The target was bacteriohemerythrin from Methylococcus capsulatus.

Target sequence: MALMTWTAAEFGTNVGFADDQHKTIFDMVNKLHDTAATGNRSEIGKQLDALIDYVVMHFKSEETEMQKKGYADFAAHKAEHDKLVGVCADLQKKFHAGEAEVNQDTTRFVRDWLVNHIPKVDKLYGPCLSA

Starting nanobody, numbered sequentially along the chain: QWQLVESGGGLVQAGGSLRLSCTASGFTVRDFILGWYRQTAGNEREWVAFILRDGGTDYADSVKGRFTISRDNAKNTVYLQMNSLKPEDTAVYYCAAMTADYPDRDHWGQGTPVTVSS

Here is the predicted structure of the unmutated complex.
């Protein structure tokens, strides 16, 4: 079974680009989760970098739309994004320096962050961004 | 010091093409996520296209199939090829360089205006 499965009931935001980008992130996390079990450090590094790049781009896409639409809680929402990006950047730097490993606990951390963030935080922008 | 300089904007008729360039100095474009944004009068800036460090690209729905982002590492330059231009593409176009290290430290160019006449 995949680590993460996207469903409209649990993760739908009513904002089309966000839902599509969330599905892509789920696919990337699932792929990294399986690859982490192999211990193939070269492939893990490639997938880690790709995931982090996509997350940064995704957060910028959401933040731009929140600003465009005047979403009242933009600053608090962005602060949550910045915190995850900081954690990911630190891990990425340490991984490439040989100072940290990426394993299945890493991807479970990302899963846990997403399953708390998307339904509880992203969904709140739905009425504003879909209007 | 880090700089991004856009060029290639101008006036073009609907259906036409334009190629925007963004040349970096002080850093290597290969090491960053590069993006193009645009801003129409009276509106906030909106995302147009990204190129990731691994070469993967993504586009806003409004430009898919018409615009292509690319990167020339030897020239330290990122491009936006804009085809089949429409009046609604009229905007000031900005390039930006981003990393995960400091999300608030995006580097922006000055912008290059594009006007698409009907």
């Amino acid at each position: 079974m995949a680590l993460m499965t996207w469903t409209a009931a649990e993760f739908g935001t009513n904002v089309g680009f966000a839902d599509d980008q969330h599905k892509t992130i789920f696919d990337m996390v699932n792929k990294l989760h399986d690859t982490a079990a192999t211990g193939n450090r070269s492939e893990i590094g490639k997938q880690l970098d790709a995931l982090i790049d996509y997350v940064v781009m995704h957060f910028k896409s959401e933040e731009t739309e929140m600003q465009k639409k005047g979403y009242a809680d933009f600053a608090a929402h962005k602060a949550e994004h910045d915190k995850l990006v900081g954690v990911c950047a630190d891990l990425q730097k340490k991984f490439h320096a040989g100072e940290a490993e990426v394993n299945q606990d890493t991807t479970r951390f990302v899963r846990d962050w997403l399953v708390n963030h998307i339904p509880k935080v992203d969904k709140l922008y739905g009425p504003c961004l879909s209007a | 010091q880090w700089q991004l300089v856009e060029s290639g904007g101008g006036l073009v008729q609907a259906g036409g093409s334009l190629r925007l360039s963004c040349t970096a100095s002080g850093f290597t474009v290969r090491d960053f996520i590069l993006g193009w944004y645009r801003q129409t009068a009276g509106n906030e800036r909106e995302w147009v296209a990204f190129i990731l460090r691994d070469g993967g690209t993504d586009y806003a729905d409004s430009v898919k199939g018409r615009f292509t982002i690319s990167r020339d590492n030897a020239k330290n330059t990122v491009y936006l090829q804009m085809n089949s231009l429409k009046p609604e593409d009229t905007a000031v176009y900005y390039c930006a360089a981003m990393t995960a290290d400091y999300p608030d430290r995006d580097h922006w160019g000055q912008g290059t205006p594009v006007t698409v006449s009907s």

All structures and effects on binding were computed, not measured.

## Trial 1: F50I+D104E

F50I+D104E was predicted to come out far behind the starting design, which remained the incumbent. Binder Phe50 in CDR2 had rested on target Met57, and binder Asp104 in CDR3 had formed a salt bridge with target Lys78. The variant could not be placed reliably, and the effects of the two substitutions could not be separated.

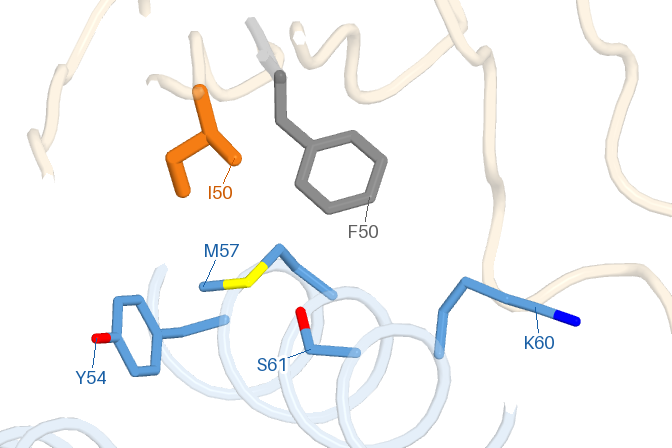
F50I, with the old side chain in gray, the new one in orange, and target Tyr54, Met57, Lys60 and Ser61 in blue. In every panel, a dashed line is a polar contact in that particular model; only those that persist from model to model count as bonds in the text.

## Trial 2: D104G

Relative to the incumbent, D104G was predicted to bind worse. No dependable pose emerged. Glycine could not keep the salt bridge to target Lys78, offered no side chain in exchange, and may also have loosened CDR3.

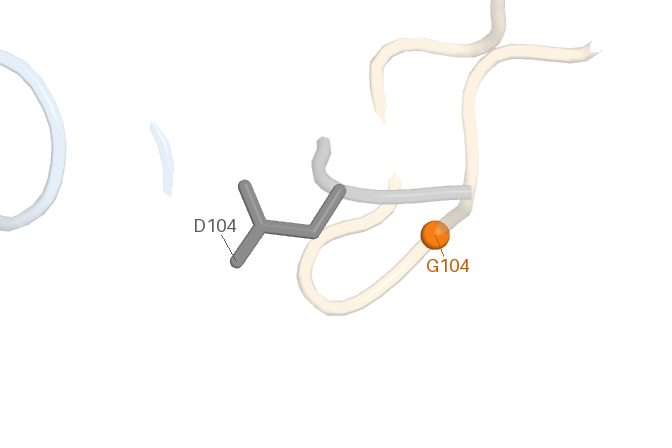
D104G, with the old binder laid onto the new pose.

## Trial 3: P103Y+D104W

P103Y+D104W left the modelled binding about as tight as before and was not kept. Binder Tyr103 traded proline's backbone hydrogen bond to target Lys60 for a bond to Glu63, and lay against target Val56 and Val85. Binder Trp104 gave up the salt bridge but hydrogen-bonded to target Asp82 and touched Gly86. The new contacts seemingly offset those lost.

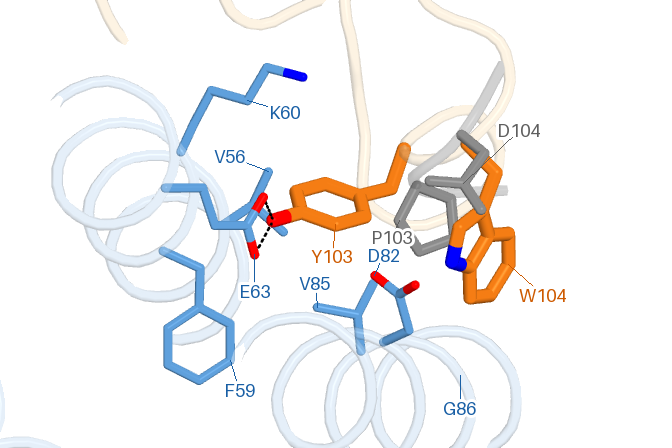
P103Y+D104W with target Val56, Lys60, Glu63, Asp82, Val85 and Gly86.

## Trial 4: F50S

If tested, F50S would be expected to finish far behind the incumbent. It gave no trustworthy pose. This single substitution showed that binder Phe50 mattered, probably because a small polar serine could not replace an aromatic ring against the hydrophobic side chain of target Met57.

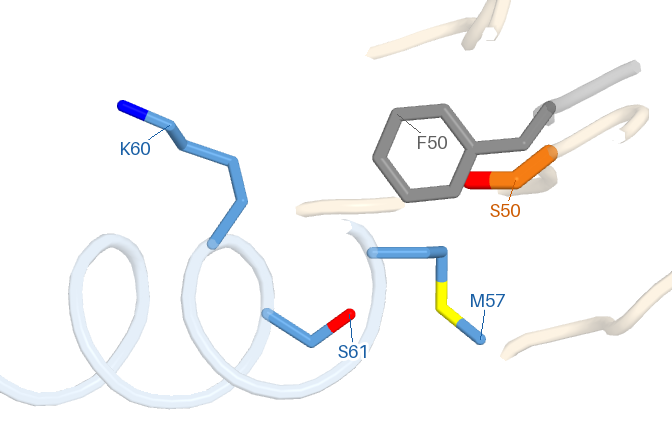
F50S with target Met57, Lys60 and Ser61.

## Trial 5: M98F

Compared with the incumbent, M98F was predicted to bind better, and it was carried forward. Binder Met98 in CDR3 had leaned on target Lys60, whereas phenylalanine reached target Met57 as well. The rigid ring plausibly covered more of the nonpolar surface formed by that methionine and the lysine's hydrocarbon stem.

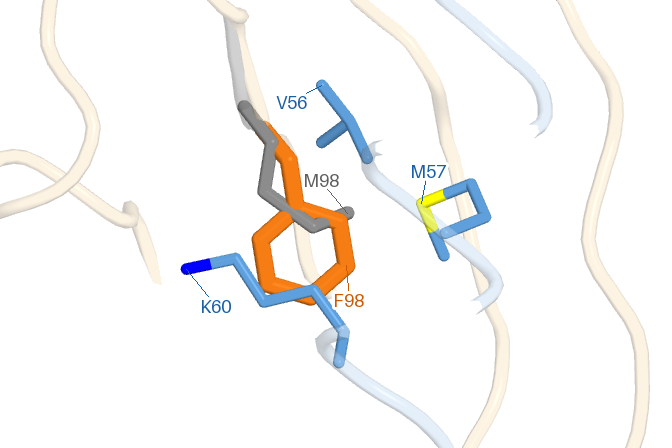
M98F with target Val56, Met57 and Lys60.

## Trial 6: F98M+D101A

F98M+D101A made the computed binding far tighter and became the incumbent. Because binder position 98 reverted to methionine, again touching only target Lys60, D101A was the sole difference from the start and accounted for the gain.

Binder Asp101 in CDR3 had only grazed target Ala89 and Gln92, and alanine made no lasting contact, so local contacts did not explain the result. Removing an unpaired charge from the edge of the interface may have helped. Elsewhere, binder Leu52 and Asp58 gained contact with target Met57, while binder Ile33 lost it.

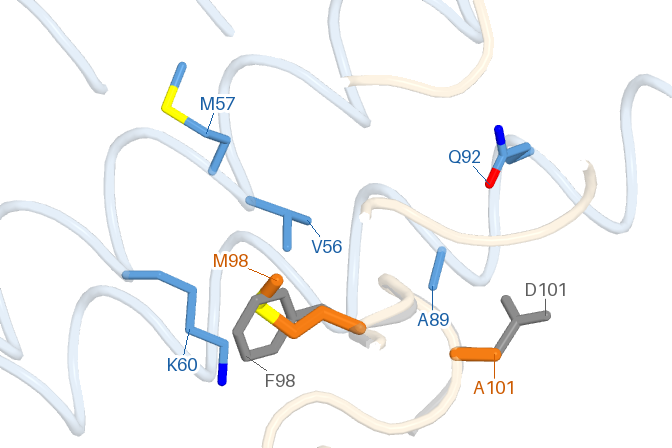
F98M+D101A with target Val56, Met57, Lys60, Ala89 and Gln92.

## Trial 7: F50Y+L52W

F50Y+L52W was expected to fall far behind the incumbent. Binder Phe50 had sat against target Met57 and Ser61, and binder Leu52 against target Asp53, Tyr54 and Met57. Enlarging both CDR2 residues may have crowded a close fit, though the lack of a reliable pose left this uncertain.

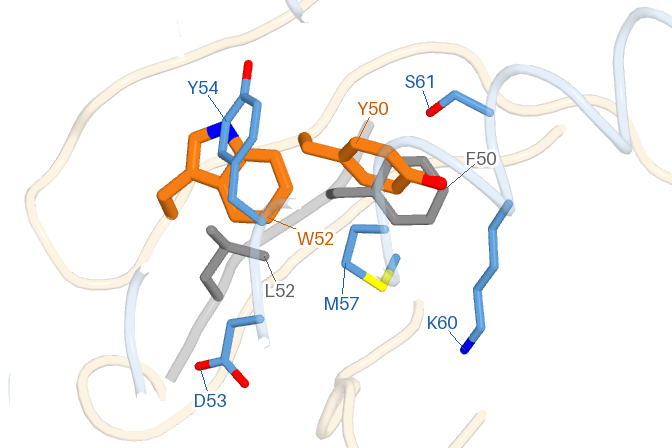
F50Y+L52W with target Asp53, Tyr54, Met57, Lys60 and Ser61.

## Trial 8: D58N+R105N

Relative to the incumbent, D58N+R105N had better predicted binding, and both substitutions were kept. Binder Asn58 in CDR2 retained aspartate's hydrogen bond to target Gln21 and its contact with Met57, and added a hydrogen bond to target Tyr54. Binder position 105 in CDR3 had no stable contact before or after. The added bond was a plausible cause, but an indirect effect of R105N could not be excluded.

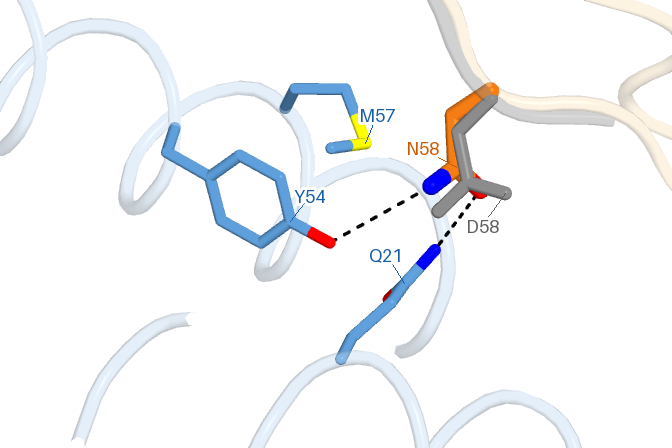
D58N with target Gln21, Tyr54 and Met57.

## Trial 9: N58E+M98F

N58E+M98F tightened the modelled binding slightly and became the incumbent. Binder Glu58 lost the bond to target Gln21 but kept the one to Tyr54, and its longer side chain lay along both Tyr54 and Met57. Binder Phe98 touched target Val56 as well as Lys60, while binder Pro103 lost contact with target Val85. These trades may explain the small margin.

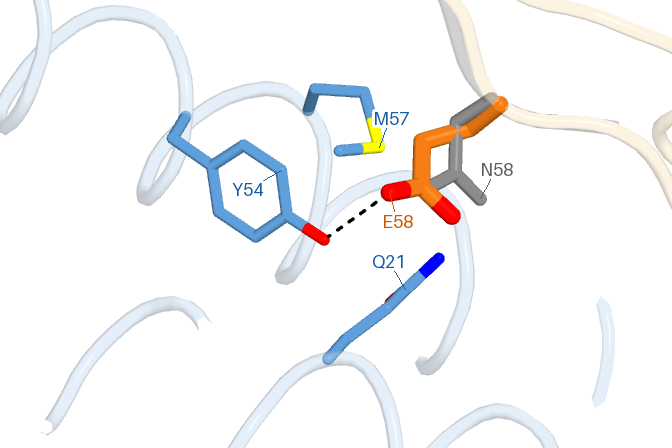
N58E with target Gln21, Tyr54 and Met57.

## Trial 10: F50D+F98W

In a test, F50D+F98W would be expected to trail the incumbent badly. No convincing complex was found. Aspartate put a charge where binder Phe50 had covered target Met57, a likely liability given F50S. Tryptophan added bulk where binder Phe98 had met target Val56 and Lys60, but its own effect was unknown.

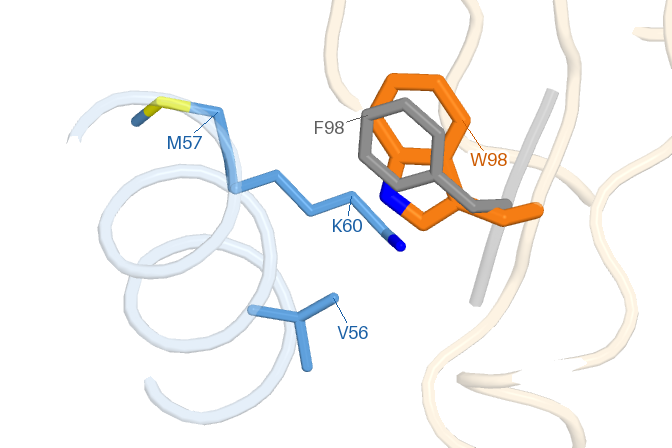
F98W with target Val56, Met57 and Lys60.

## Trial 11: F98I

Against the incumbent, F98I was computed to bind worse. Binder Ile98 still touched target Lys60 but no longer Val56, suggesting that the shorter, branched side chain lacked the ring's reach. Elsewhere, binder Lys64 gained a salt bridge to target Asp20, while binder Glu46 came near the like charge of target Glu65.

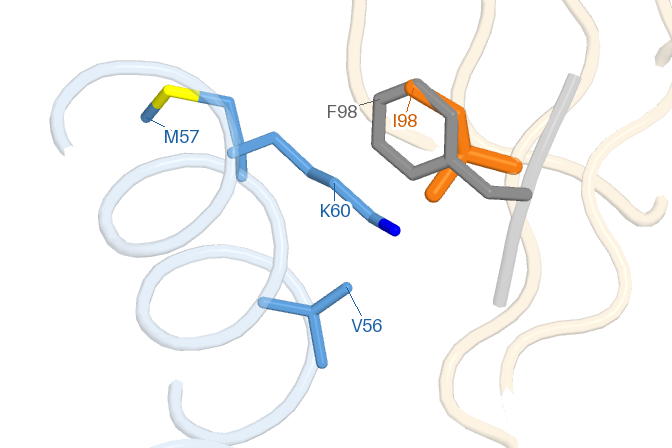
F98I with target Val56, Met57 and Lys60.

## Trial 12: I33H+R53K

I33H+R53K left the predicted binding far weaker. Binder Ile33 in CDR1 had nestled against target Asp53 and Val56, and binder Arg53 in CDR2 had formed a salt bridge with that same aspartate. The variant had no reliable pose. Since lysine preserved the charge, the more polar histidine was the likelier cause, though this was not isolated.

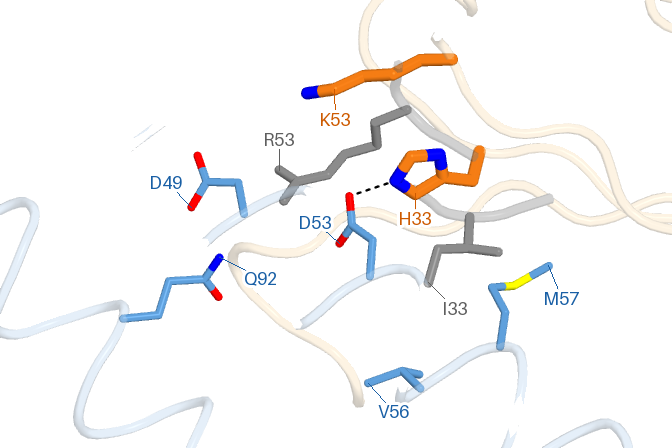
I33H+R53K with target Asp49, Asp53, Val56, Met57 and Gln92.

## Trial 13: R53N

R53N was predicted to come out about level with the incumbent and was not adopted. Binder Asn53 replaced the salt bridge to target Asp53 with a hydrogen bond. A neutral polar partner apparently sufficed, perhaps helped by new contacts from binder Ile33 to target Met57 and from binder Phe50 to target Lys60.

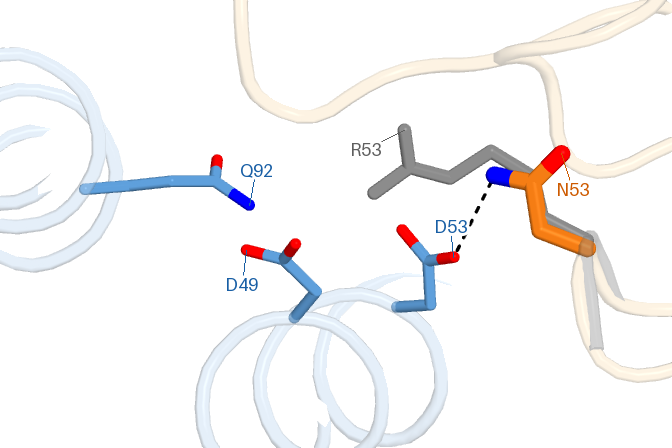
R53N with target Asp49, Asp53 and Gln92.

## Trial 14: I33N+F98Q

Relative to the incumbent, I33N+F98Q was modelled as binding far worse. The pose shifted, with binder Asn33 moving onto target Met57 and binder Gln98 hydrogen-bonding to the backbone of target Asp53. Neither position still touched target Val56, so the polar amides seemed poor replacements for the hydrophobic pair that had covered it.

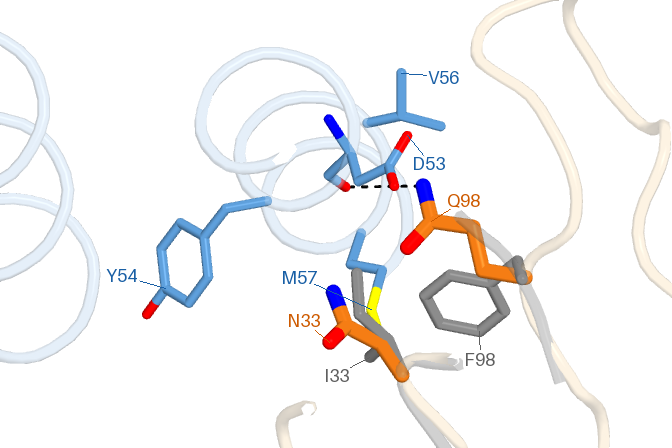
I33N+F98Q with target Asp53, Tyr54, Val56 and Met57, the old binder laid onto the new pose.

## Trial 15: A100V

A100V left the expected binding about as tight and was not retained. Binder Ala100 in CDR3 had only brushed a largely nonpolar patch, where valine settled against target Ile52, Val56 and Ala89. The extra packing brought no net benefit, possibly because binder Asp104 also drew close to the negative charge of target Asp82.

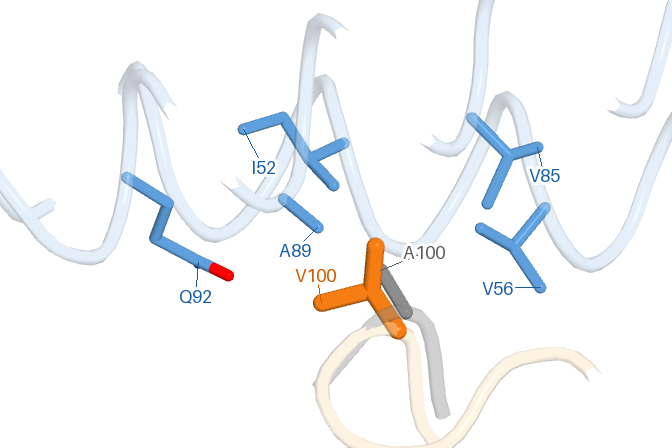
A100V with target Ile52, Val56, Val85, Ala89 and Gln92.

## Trial 16: I33Y

If tested, I33Y would be expected to land far behind the incumbent. The variant could not be positioned with confidence. Tyrosine was probably too large or too polar for the space that binder Ile33 had filled against target Asp53 and Val56.

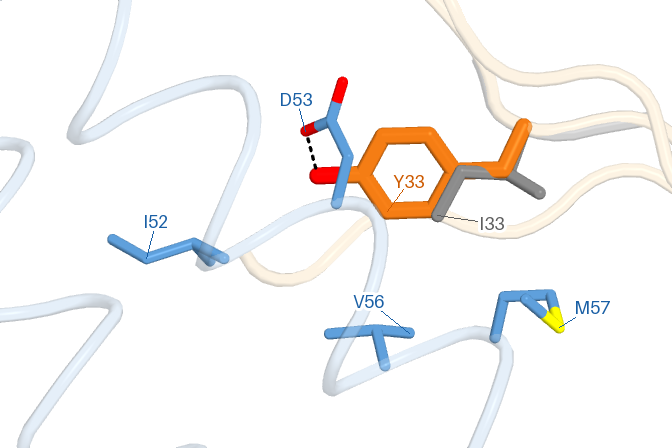
I33Y with target Ile52, Asp53, Val56 and Met57.

## Trial 17: E58P+F98I

Compared with the incumbent, E58P+F98I was predicted to bind far worse. Binder Pro58 kept contact with target Met57 but lost both the hydrogen bond and the packing with Tyr54, while binder Ile98 and Ile33 parted from target Val56. The drop exceeded that of F98I alone, suggesting that proline carried its own cost.

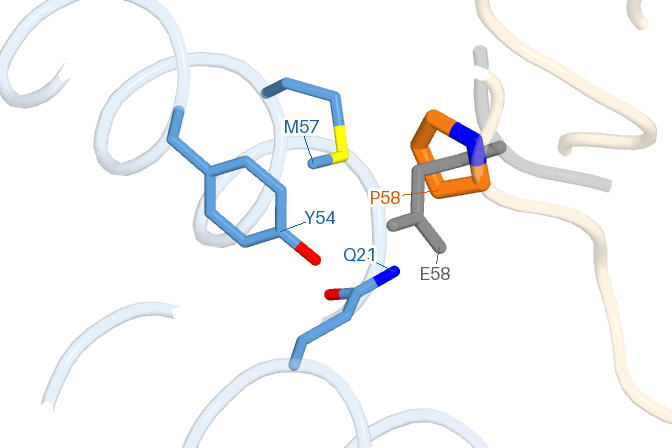
E58P with target Gln21, Tyr54 and Met57.

## Trial 18: F50Q+E58V

F50Q+E58V made the computed binding much less tight. Binder Gln50 still touched target Met57 and added a hydrogen bond to Ser61, while binder Val58 kept target Met57 but lost Tyr54. The new bond apparently could not make up for the combined loss of the ring and the tyrosine contacts.

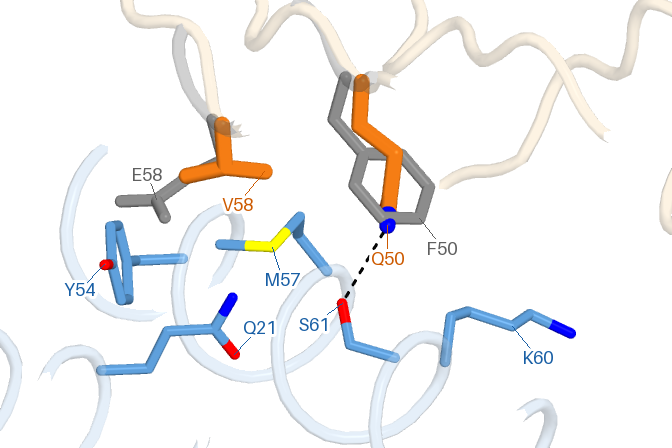
F50Q+E58V with target Gln21, Tyr54, Met57, Lys60 and Ser61.

## The final design

The best design was the incumbent from trial 9. It carried D58E+M98F+D101A+R105N and was predicted to bind far better than the start, with a confidently modelled interface.

Final sequence: QWQLVESGGGLVQAGGSLRLSCTASGFTVRDFILGWYRQTAGNEREWVAFILRDGGTEYADSVKGRFTISRDNAKNTVYLQMNSLKPEDTAVYYCAAFTAAYPDNDHWGQGTPVTVSS

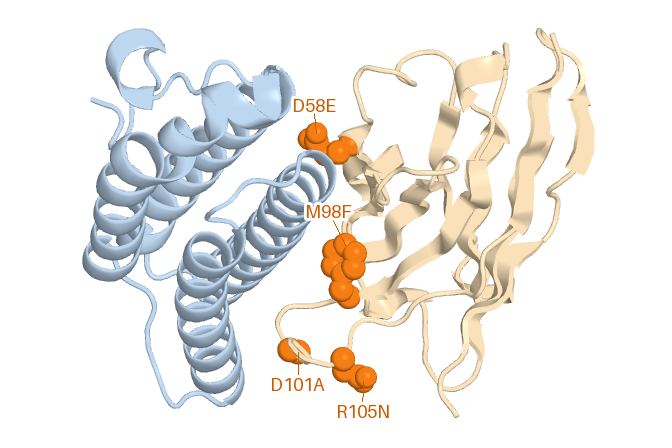
The whole final complex, with the target in pale blue, the binder in pale orange and the side chains that differ from the start as orange spheres.

The predictions favored hydrophobic cover for target Tyr54, Val56, Met57 and the stem of Lys60, supplied by binder Ile33, Phe50, Leu52 and Phe98. At binder position 98, phenylalanine outperformed methionine and isoleucine as a single change. Binder position 58 did best with a side chain that hydrogen-bonded to target Tyr54, and binder position 101 did much better as alanine than as aspartate.

Around this core, target Asp53 accepted either arginine or asparagine at binder position 53, and binder Asp106 and Glu46 formed salt bridges with target Lys60 and Lys68, respectively. The binder's framework residues Tyr37, Glu44 and Trp47 added packing but were never varied.

The changes to avoid were those that disturbed the core. Every variant that replaced binder Ile33 or Phe50 was predicted to bind far worse, and glycine at binder position 104 was also disfavored. Extra bulk at binder positions 100, 103 and 104 made new contacts without any predicted gain.